# Mutating a minibinder against a Pseudomonas eCIS core domain-containing protein

The surface this binder covers is mostly helical and largely hydrophobic, with aromatic side chains among leucines and alanines and an acidic patch alongside. It belongs to an eCIS core domain-containing protein from Pseudomonas, and the sequence here may be just one domain of it.

Target: MPASAGPDQRLPAGEKQVCLDGCICLPDVGPLLGPLPDGIYQIAAPALALWLWLTQARAEAANAGIHPIPPHIREQLLRWYDPSVLDTARYKVSDNGQFSAATAMLQNPDVGAVTLVDIILFRDAQTAEQNIALWAHELKHVQQYQEWEVEGFAQRYTQDFNAVEALAYAIQAEVRQLVREGNY

Starting binder, 70 residues: RKFPKRSRIMFKAMIDYFKEKIKKLLKKLKKGGSEDTKKELEIYIYAYVVMRLYFGDDDDDDFFFFFFFF

A model of the two together, with the target as the first chain:
Amino acid sequence: MPASAGPDQRLPAGEKQVCLDGCICLPDVGPLLGPLPDGIYQIAAPALALWLWLTQARAEAANAGIHPIPPHIREQLLRWYDPSVLDTARYKVSDNGQFSAATAMLQNPDVGAVTLVDIILFRDAQTAEQNIALWAHELKHVQQYQEWEVEGFAQRYTQDFNAVEALAYAIQAEVRQLVREGNY
Amino acid sequence: RKFPKRSRIMFKAMIDYFKEKIKKLLKKLKKGGSEDTKKELEIYIYAYVVMRLYFGDDDDDDFFFFFFFF
């Protein structure tokens, strides 16, 4: 296979090459769709994809079955979060029987919940009712969405997801330790 | 040693979701889709391409072969 070629190299008919730090070939969908937007690849392009996913996943989750934070969890988490965060948050318990934007992520057993802007989608009802430390993790993300907005969250997350998640893991660990020590 | 990190799990799930959406939208267009179907397909192609280039692996090559035959 030849090494890289410059921009605008010839391609087989019906294909279009897309490049950033590498290249892939796509079917030319121009006859079906018309020209693709020129600016989609410029800045924060992964952020656009994450924004799209979050928007779709939240819309799917918001259809039915969203609930306010359980009162017993809210009372415990007032020491870490303002009411503006706690009272904005909603939760939903996942239906594992259907492929959707968010439920694909919950197929991995290591993921107990995912935050979709202001809706926290939990793997199961027991986790949503009882796991205060996981609530603290996901509520950090609700707070981040409030502070940075969805576009800003998507940009920061795709640029440095470890930095964004580290804030949530830190408060999760703190709450987990407190629960082990003081909740009998 | 590696164990799943939440973000890597999410990015792979996103790529798989976008791929499945593209498959469904292409089928819908073959059956006489609308301008809204075309707009939606364009968005998911861009999202798929971007996430594939930044976070993807080599496992996705068969995806476009099946598109052309269906």

The binder's first helix lies against target W53, M105, Y157 and F161, and its R6 pairs with target E138 and E165. Its second helix covers target P46, A49 and L52. All structures and binding outcomes here come from computation, not measurement. Each mutant is compared with the parent sequence, meaning the best design up to that point.

## Mutant 1: F3→H/K39→E

For F3→H/K39→E, the predicted verdict is stabilizing for binding. Neither original residue has a steady target contact. In the binder's opening loop, H3 now grazes target N162, while E39 in helix 2 still has no partner. Elsewhere, binder F67 settles against target P27. These small changes don't clearly explain the gain or say which mutation supplies it. Both carry forward into the new parent sequence.

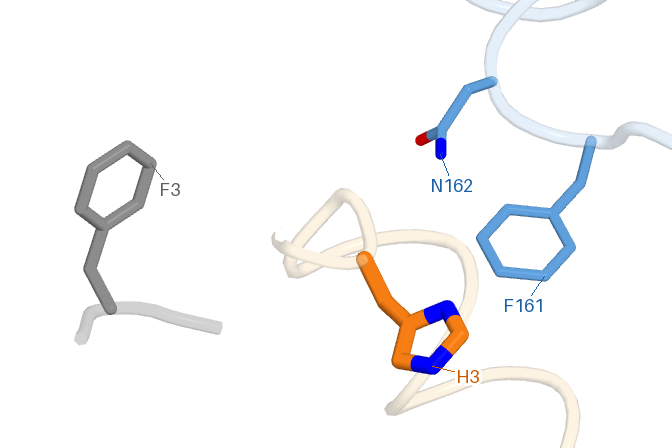
F3→H near target F161 and N162, with the old binder laid onto the new pose, the old side chain gray, the new one orange and target residues blue. Each close-up shows one of several predicted models, with close polar atoms joined by dashes; some don't hold up in repeat predictions, and the text doesn't count them.

## Mutant 2: S7→G/F67→R

In a word, the prediction for S7→G/F67→R is neutral. Binder S7, in helix 1, hydrogen-bonds to target Y157 and rests against that ring and F161, whereas glycine only brushes them. In helix 3, R67 gives up the contact with target P27. The pose shifts, bringing binder F11 onto target T158 and binder M14 onto target A49, which may offset the losses. The parent sequence stays.

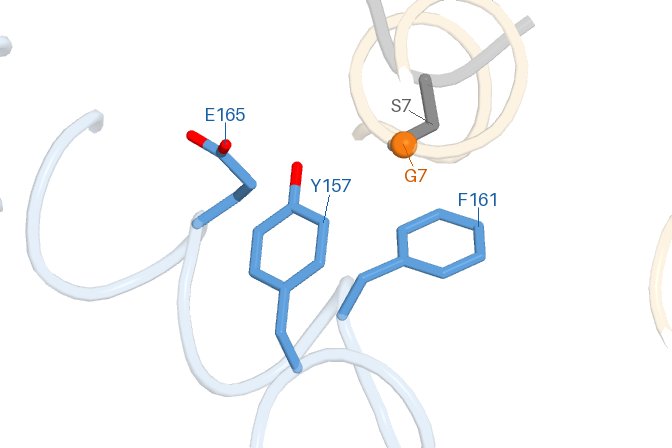
S7→G beside target Y157, F161 and E165.

## Mutant 3: S7→A/Y54→F

The S7→A/Y54→F mutations leave predicted affinity about where it was. Each removes a hydroxyl but keeps the nonpolar contact: A7 with target Y157 and F161, and F54, in helix 2, with target P46. Together with mutant 2, this suggests that the serine's hydrogen bond is dispensable. Neither mutation is kept.

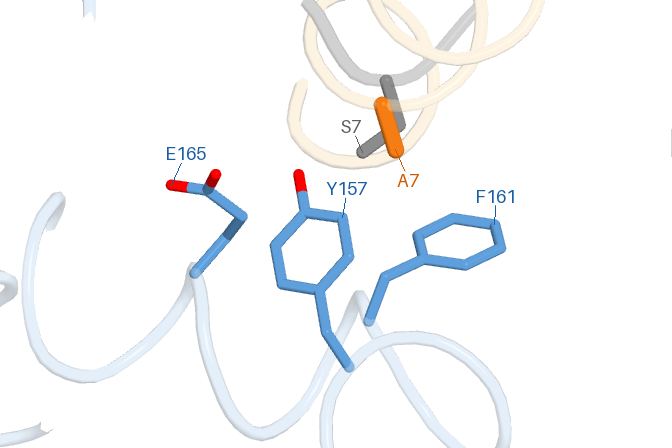
S7→A with target Y157, F161 and E165.

## Mutant 4: F11→P/A47→D

The binder bearing F11→P/A47→D is predicted to stick far worse than the parent sequence. Before, F11 in helix 1 lies against target Y157 and F161, and A47 in helix 2 meets target A49. The mutant cannot be placed reliably, so any explanation is inference. Proline removes an aromatic ring and tends to break helices, while aspartate would push a charge against a nonpolar surface. Either could be enough.

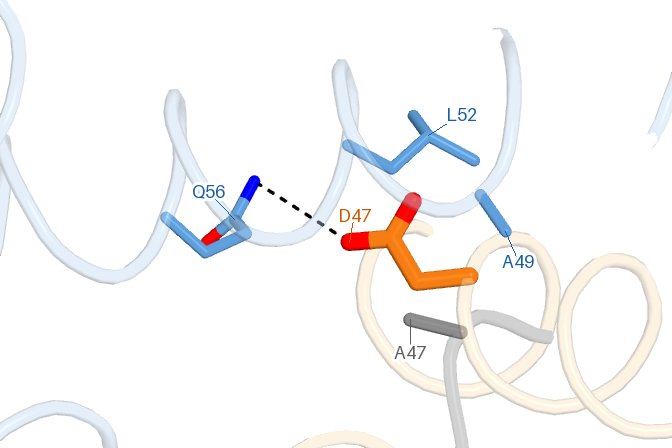
A47→D near target A49, L52 and Q56.

## Mutant 5: I9→A/F18→L

In the modelled complex, I9→A/F18→L is a strongly affinity-reducing change. In the parent sequence's first helix, I9 contacts target M105, N108 and V111, and F18 covers target A49, L52 and W53. No trustworthy pose emerges for the mutant. Both replacements are nonpolar but smaller, so lost hydrophobic coverage is a plausible cause, though the blame can't be divided.

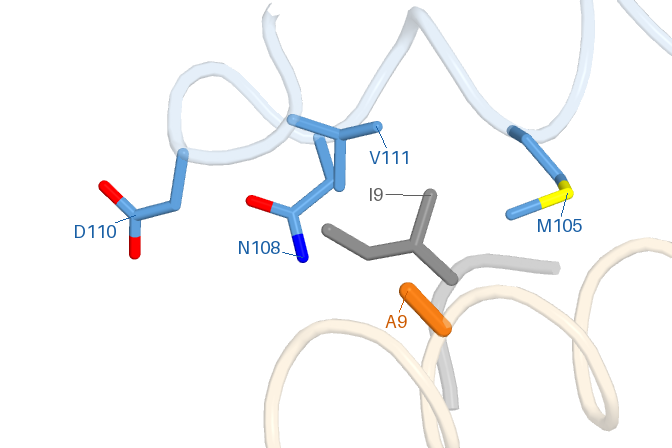
I9→A among target M105, N108, D110 and V111.

## Mutant 6: I9→M/I45→Q

I9→M/I45→Q is expected to make a far looser binder than the parent sequence. M9 keeps target N108 but loses M105 and V111, and Q45 in helix 2 drops isoleucine's light touch on target V29 and L33. As the pose shifts, binder M10 also leaves target W53. Flexible methionine may fit less well than branched isoleucine, or polar glutamine may suit its greasy surroundings poorly.

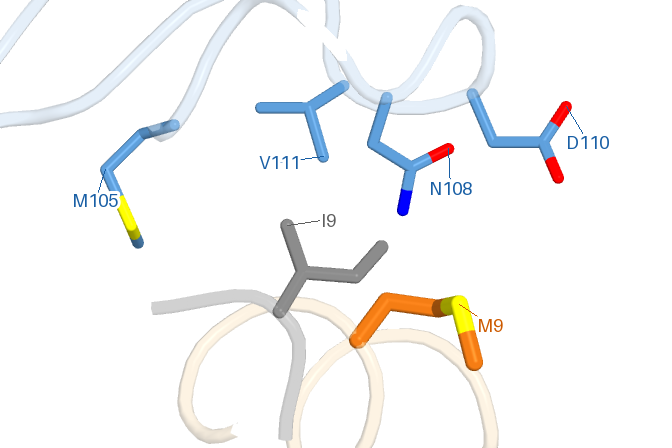
I9→M among target M105, N108, D110 and V111.

## Mutant 7: F11→H/F18→Y

The computed verdict on F11→H/F18→Y is severely destabilizing for binding. Both mutations add polarity to rings on hydrophobic patches, F11 at target Y157 and F161, and F18 at target A49, L52 and W53. With no dependable pose, the new contacts are unknown. My guess is that burying a polar group without a partner is costly at one or both sites.

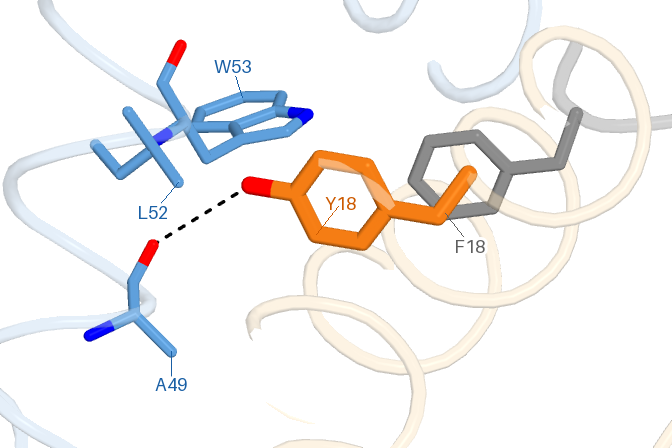
F18→Y beside target A49, L52 and W53.

## Mutant 8: R6→F/L41→G

If I had to sum up the prediction for R6→F/L41→G, it'd be much worse. Binder R6 forms salt bridges with target E138 and E165 and a hydrogen bond to the backbone of target A113. Phenylalanine can do neither, and only skims target Y157 and E165. In helix 2, G41 retains little of leucine's contact with target L33, and the pose moves. The lost charge pairing is an obvious suspect, but glycine may also weaken the helix.

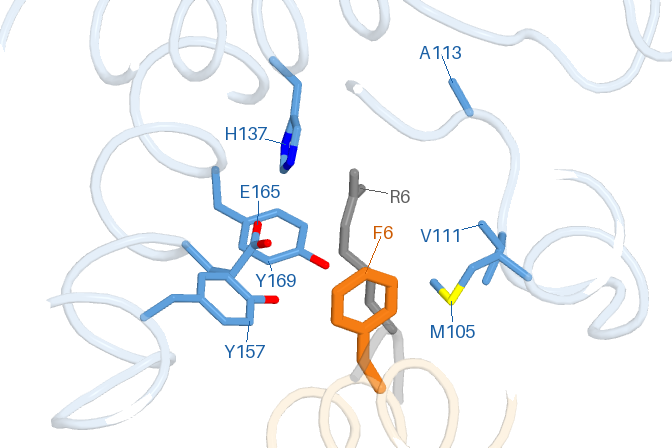
R6→F with target residues including A113, H137, Y157 and E165.

## Mutant 9: H3→F/Y44→F

The H3→F/Y44→F mutations reduce predicted affinity for the target. The restored F3 lies against target F161, and F44 in helix 2 keeps target L52 while adding Q56. Those local contacts look harmless, but the pose shifts and binder K38 and L41 come off target L33. The loss fits a preference for histidine at position 3, although the missing tyrosine hydroxyl could matter too.

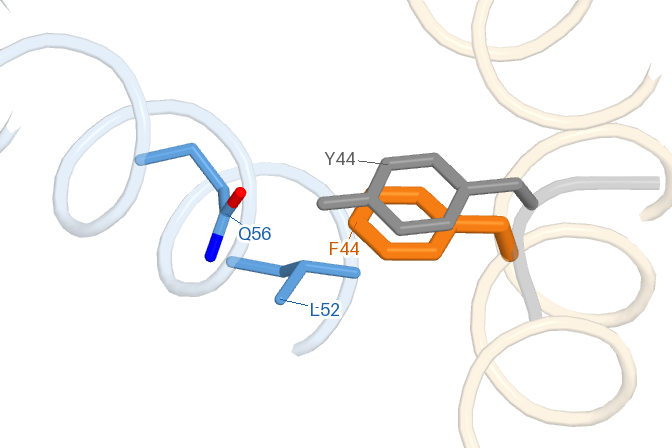
Y44→F next to target L52 and Q56.

## Mutant 10: I9→Y/Y17→D

With I9→Y/Y17→D, the binder is expected to hold the target less well than the parent sequence does. Y9 keeps target N108 and V111 but loses M105. Binder Y17, in helix 1, spans target W53, F99, S100 and A101. In the shifted pose, the shorter aspartate hydrogen-bonds to W53 but no longer reaches F99 or S100. The new bond apparently doesn't repay the packing lost across the two sites.

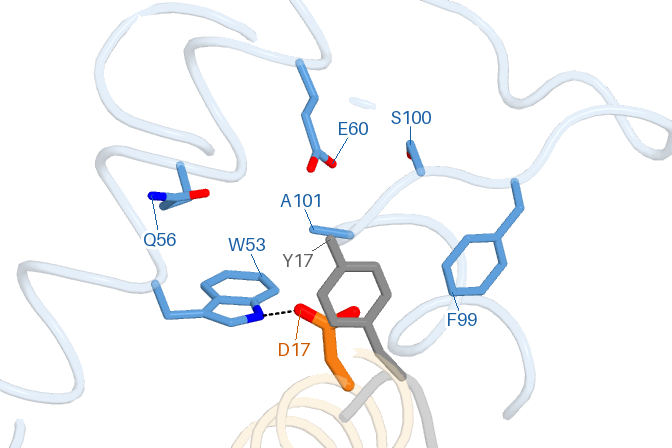
Y17→D with target W53, Q56, E60, F99, S100 and A101.

## Mutant 11: F11→Y/K38→R

For the complex, F11→Y/K38→R is a change that sharply lowers computed affinity. Y11 makes only glancing contact with target Y157 and T158, where phenylalanine sat firmly on Y157 and F161. In helix 2, R38 trades lysine's packing on target L33 for a hydrogen bond to the backbone of target L32. The added hydroxyl may unseat the ring at position 11, but this pair doesn't isolate it.

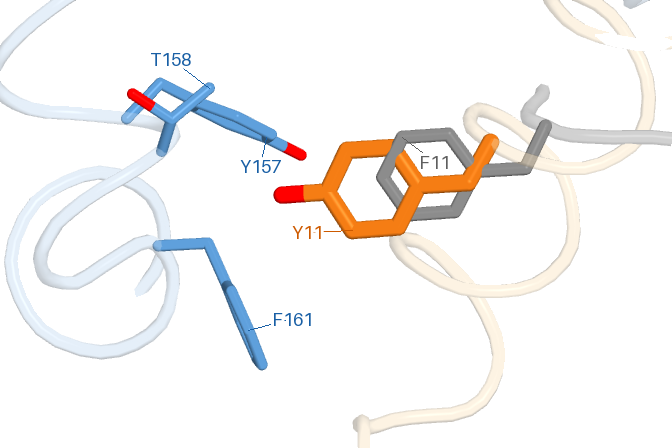
F11→Y near target Y157, T158 and F161.

## Mutant 12: H3→F/F11→Y

Relative to the parent sequence, H3→F/F11→Y is predicted to bind much more loosely. F3 just grazes target F161, and Y11 keeps target Y157 but again loses F161. The reversion at position 3 may contribute. Still, every mutant that replaces F11 fares far worse, which suggests that this aromatic patch prefers a plain phenyl ring.

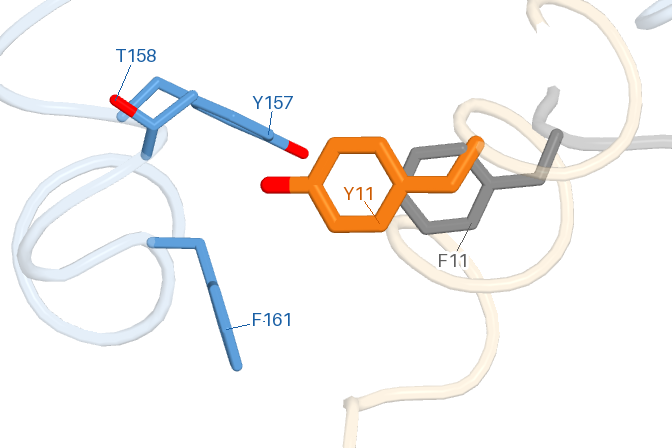
F11→Y alongside target Y157, T158 and F161.

## Mutant 13: M10→L/F70→L

For M10→L/F70→L, the modelled verdict is stabilizing for binding. L10 in helix 1 meets the same target residues as methionine: W53, M105 and Y157. The pose adjusts, and binder M14 picks up target A49. Position 70, at the binder's tip, has no steady contact before or after. Leucine may fill the site at position 10 with less flexibility to lose, though its effect isn't separated from that of F70→L. This mutant becomes the parent sequence.

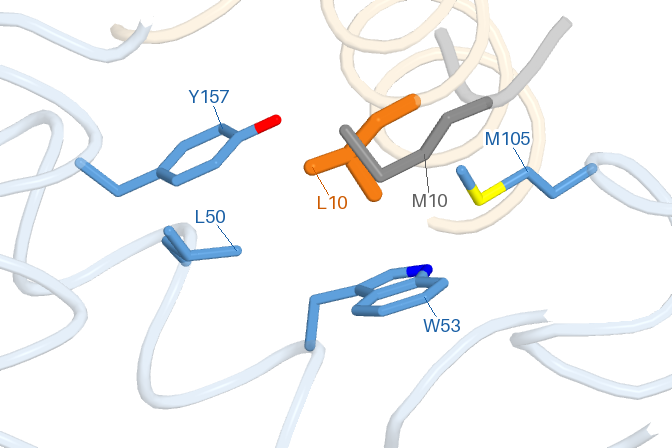
M10→L among target L50, W53, M105 and Y157.

## Mutant 14: F68→A/F69→N

My one word for the F68→A/F69→N prediction is neutral. These helix 3 positions make no lasting contact with the target in either form, which is probably why removing two large rings matters so little. The parent sequence is unchanged.

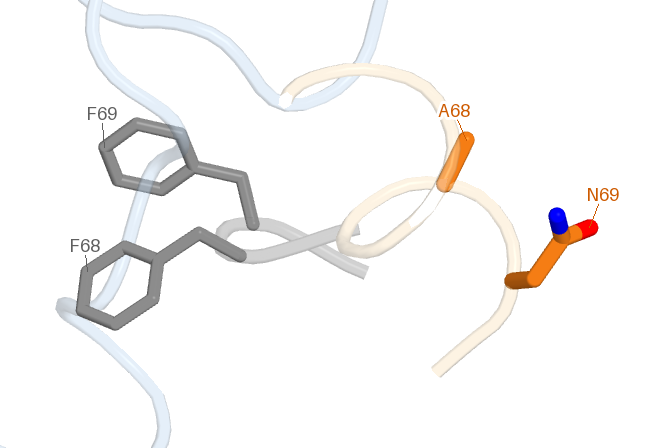
F68→A/F69→N with the old binder laid onto the new pose and no target residue close enough to draw.

## Mutant 15: I45→V/D58→E

The I45→V/D58→E mutations are neutral with respect to predicted affinity. Valine, still branched and nonpolar, keeps isoleucine's contact with target V29, and binder loop position 58 stays acidic and without a steady partner. The pose shifts and binder Y46 gains target A45, with no evident benefit. Neither mutation carries forward.

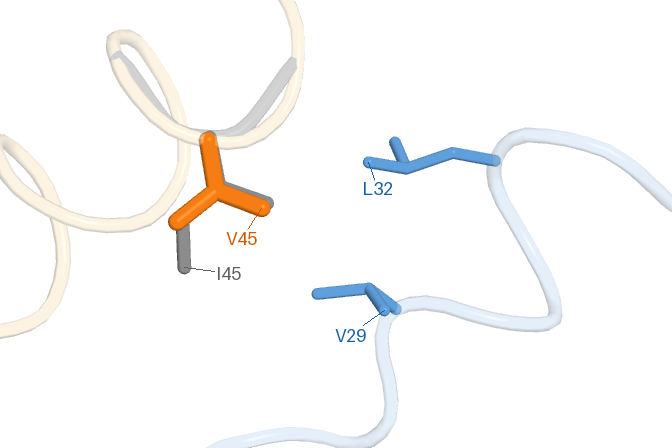
I45→V near target V29 and L32, with the old binder laid onto the new pose.

## Mutant 16: K5→L/A47→Y

The binder carrying K5→L/A47→Y is computed to stick far less well than the parent sequence. Position 5 in helix 1 has no steady contact either way. Y47 reaches target L48 and L52 as well as A49, but the pose shifts, pulling binder Y17 off target Q56 and binder F18 off target L52. The bulky ring probably acts as a wedge where alanine lets the helices sit close.

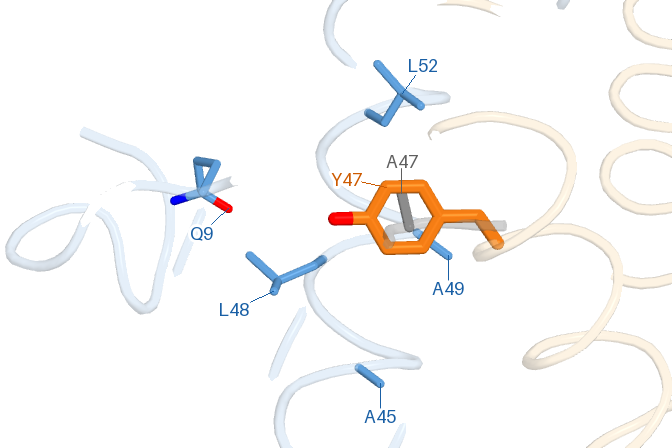
A47→Y with target Q9, A45, L48, A49 and L52.

## Mutant 17: P4→L/Y46→W

In the predicted complex, P4→L/Y46→W is an affinity-neutral change. L4 gives the opening loop a contact with target N162. In helix 2, Y46 rests on target L36 and I40, whereas tryptophan hydrogen-bonds to the I40 backbone and spreads over target I40, Y41, A45, L48 and A49. Meanwhile binder A47 loses target A49, and binder S7 its bond to target Y157. Gains and losses may cancel, and the parent sequence stays.

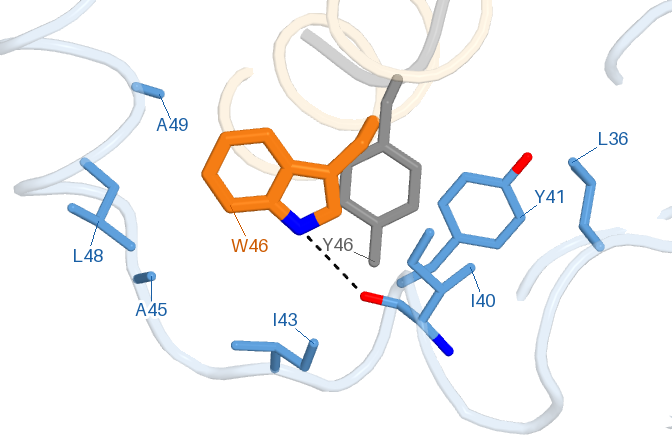
Y46→W with target residues including L36, I40, Y41, A45 and A49.

## The final design and what this target wants

The best design overall is mutant 13, which carries F3→H/M10→L/K39→E/F70→L. It is predicted to bind far better than the starting design, and its interface is modelled with confidence.

Final binder: RKHPKRSRILFKAMIDYFKEKIKKLLKKLKKGGSEDTKEELEIYIYAYVVMRLYFGDDDDDDFFFFFFFL

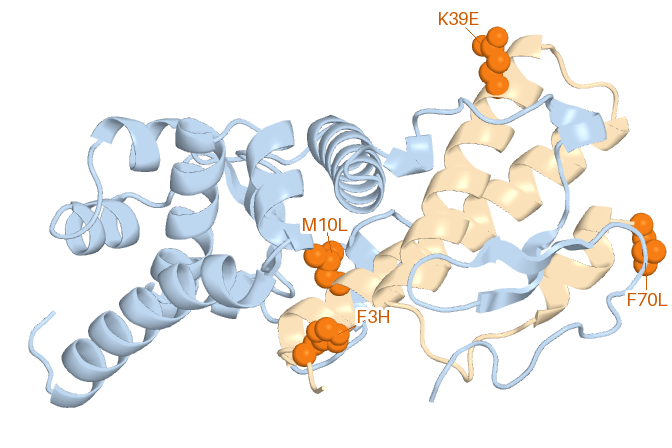
The whole final complex, with the target pale blue, the binder pale orange and the side chains that differ from the start as orange spheres.

Because the mutations all come in pairs, preferences at single positions are inferences. On binder helix 1, the predictions favor arginine at 6 facing target E138, followed by a closely fitted hydrophobic face. That means isoleucine at 9 against target M105 and V111, leucine at 10 against target W53 and Y157, phenylalanine at 11 on target Y157 and F161, and the binder's Y17 and F18 rings around target W53. Position 7 accepts serine, alanine or glycine, and histidine appears preferable to phenylalanine at loop position 3.

On binder helix 2, they favor a small nonpolar residue at 47 opposite target A49, with hydrophobic side chains at 41 and 45 along target L33 and V29. Either isoleucine or valine serves at 45, and positions 46 and 54 tolerate the alternative aromatics tried. The tail phenylalanines seem to add little.

The predictions argue against polar groups or proline at binder position 11, charge or bulk at 47, loss of the positive charge at 6, and trimming the large side chains at 9, 17 and 18. They favor side chains that keep both helices seated, and extra contacts at one position do not by themselves improve predicted binding.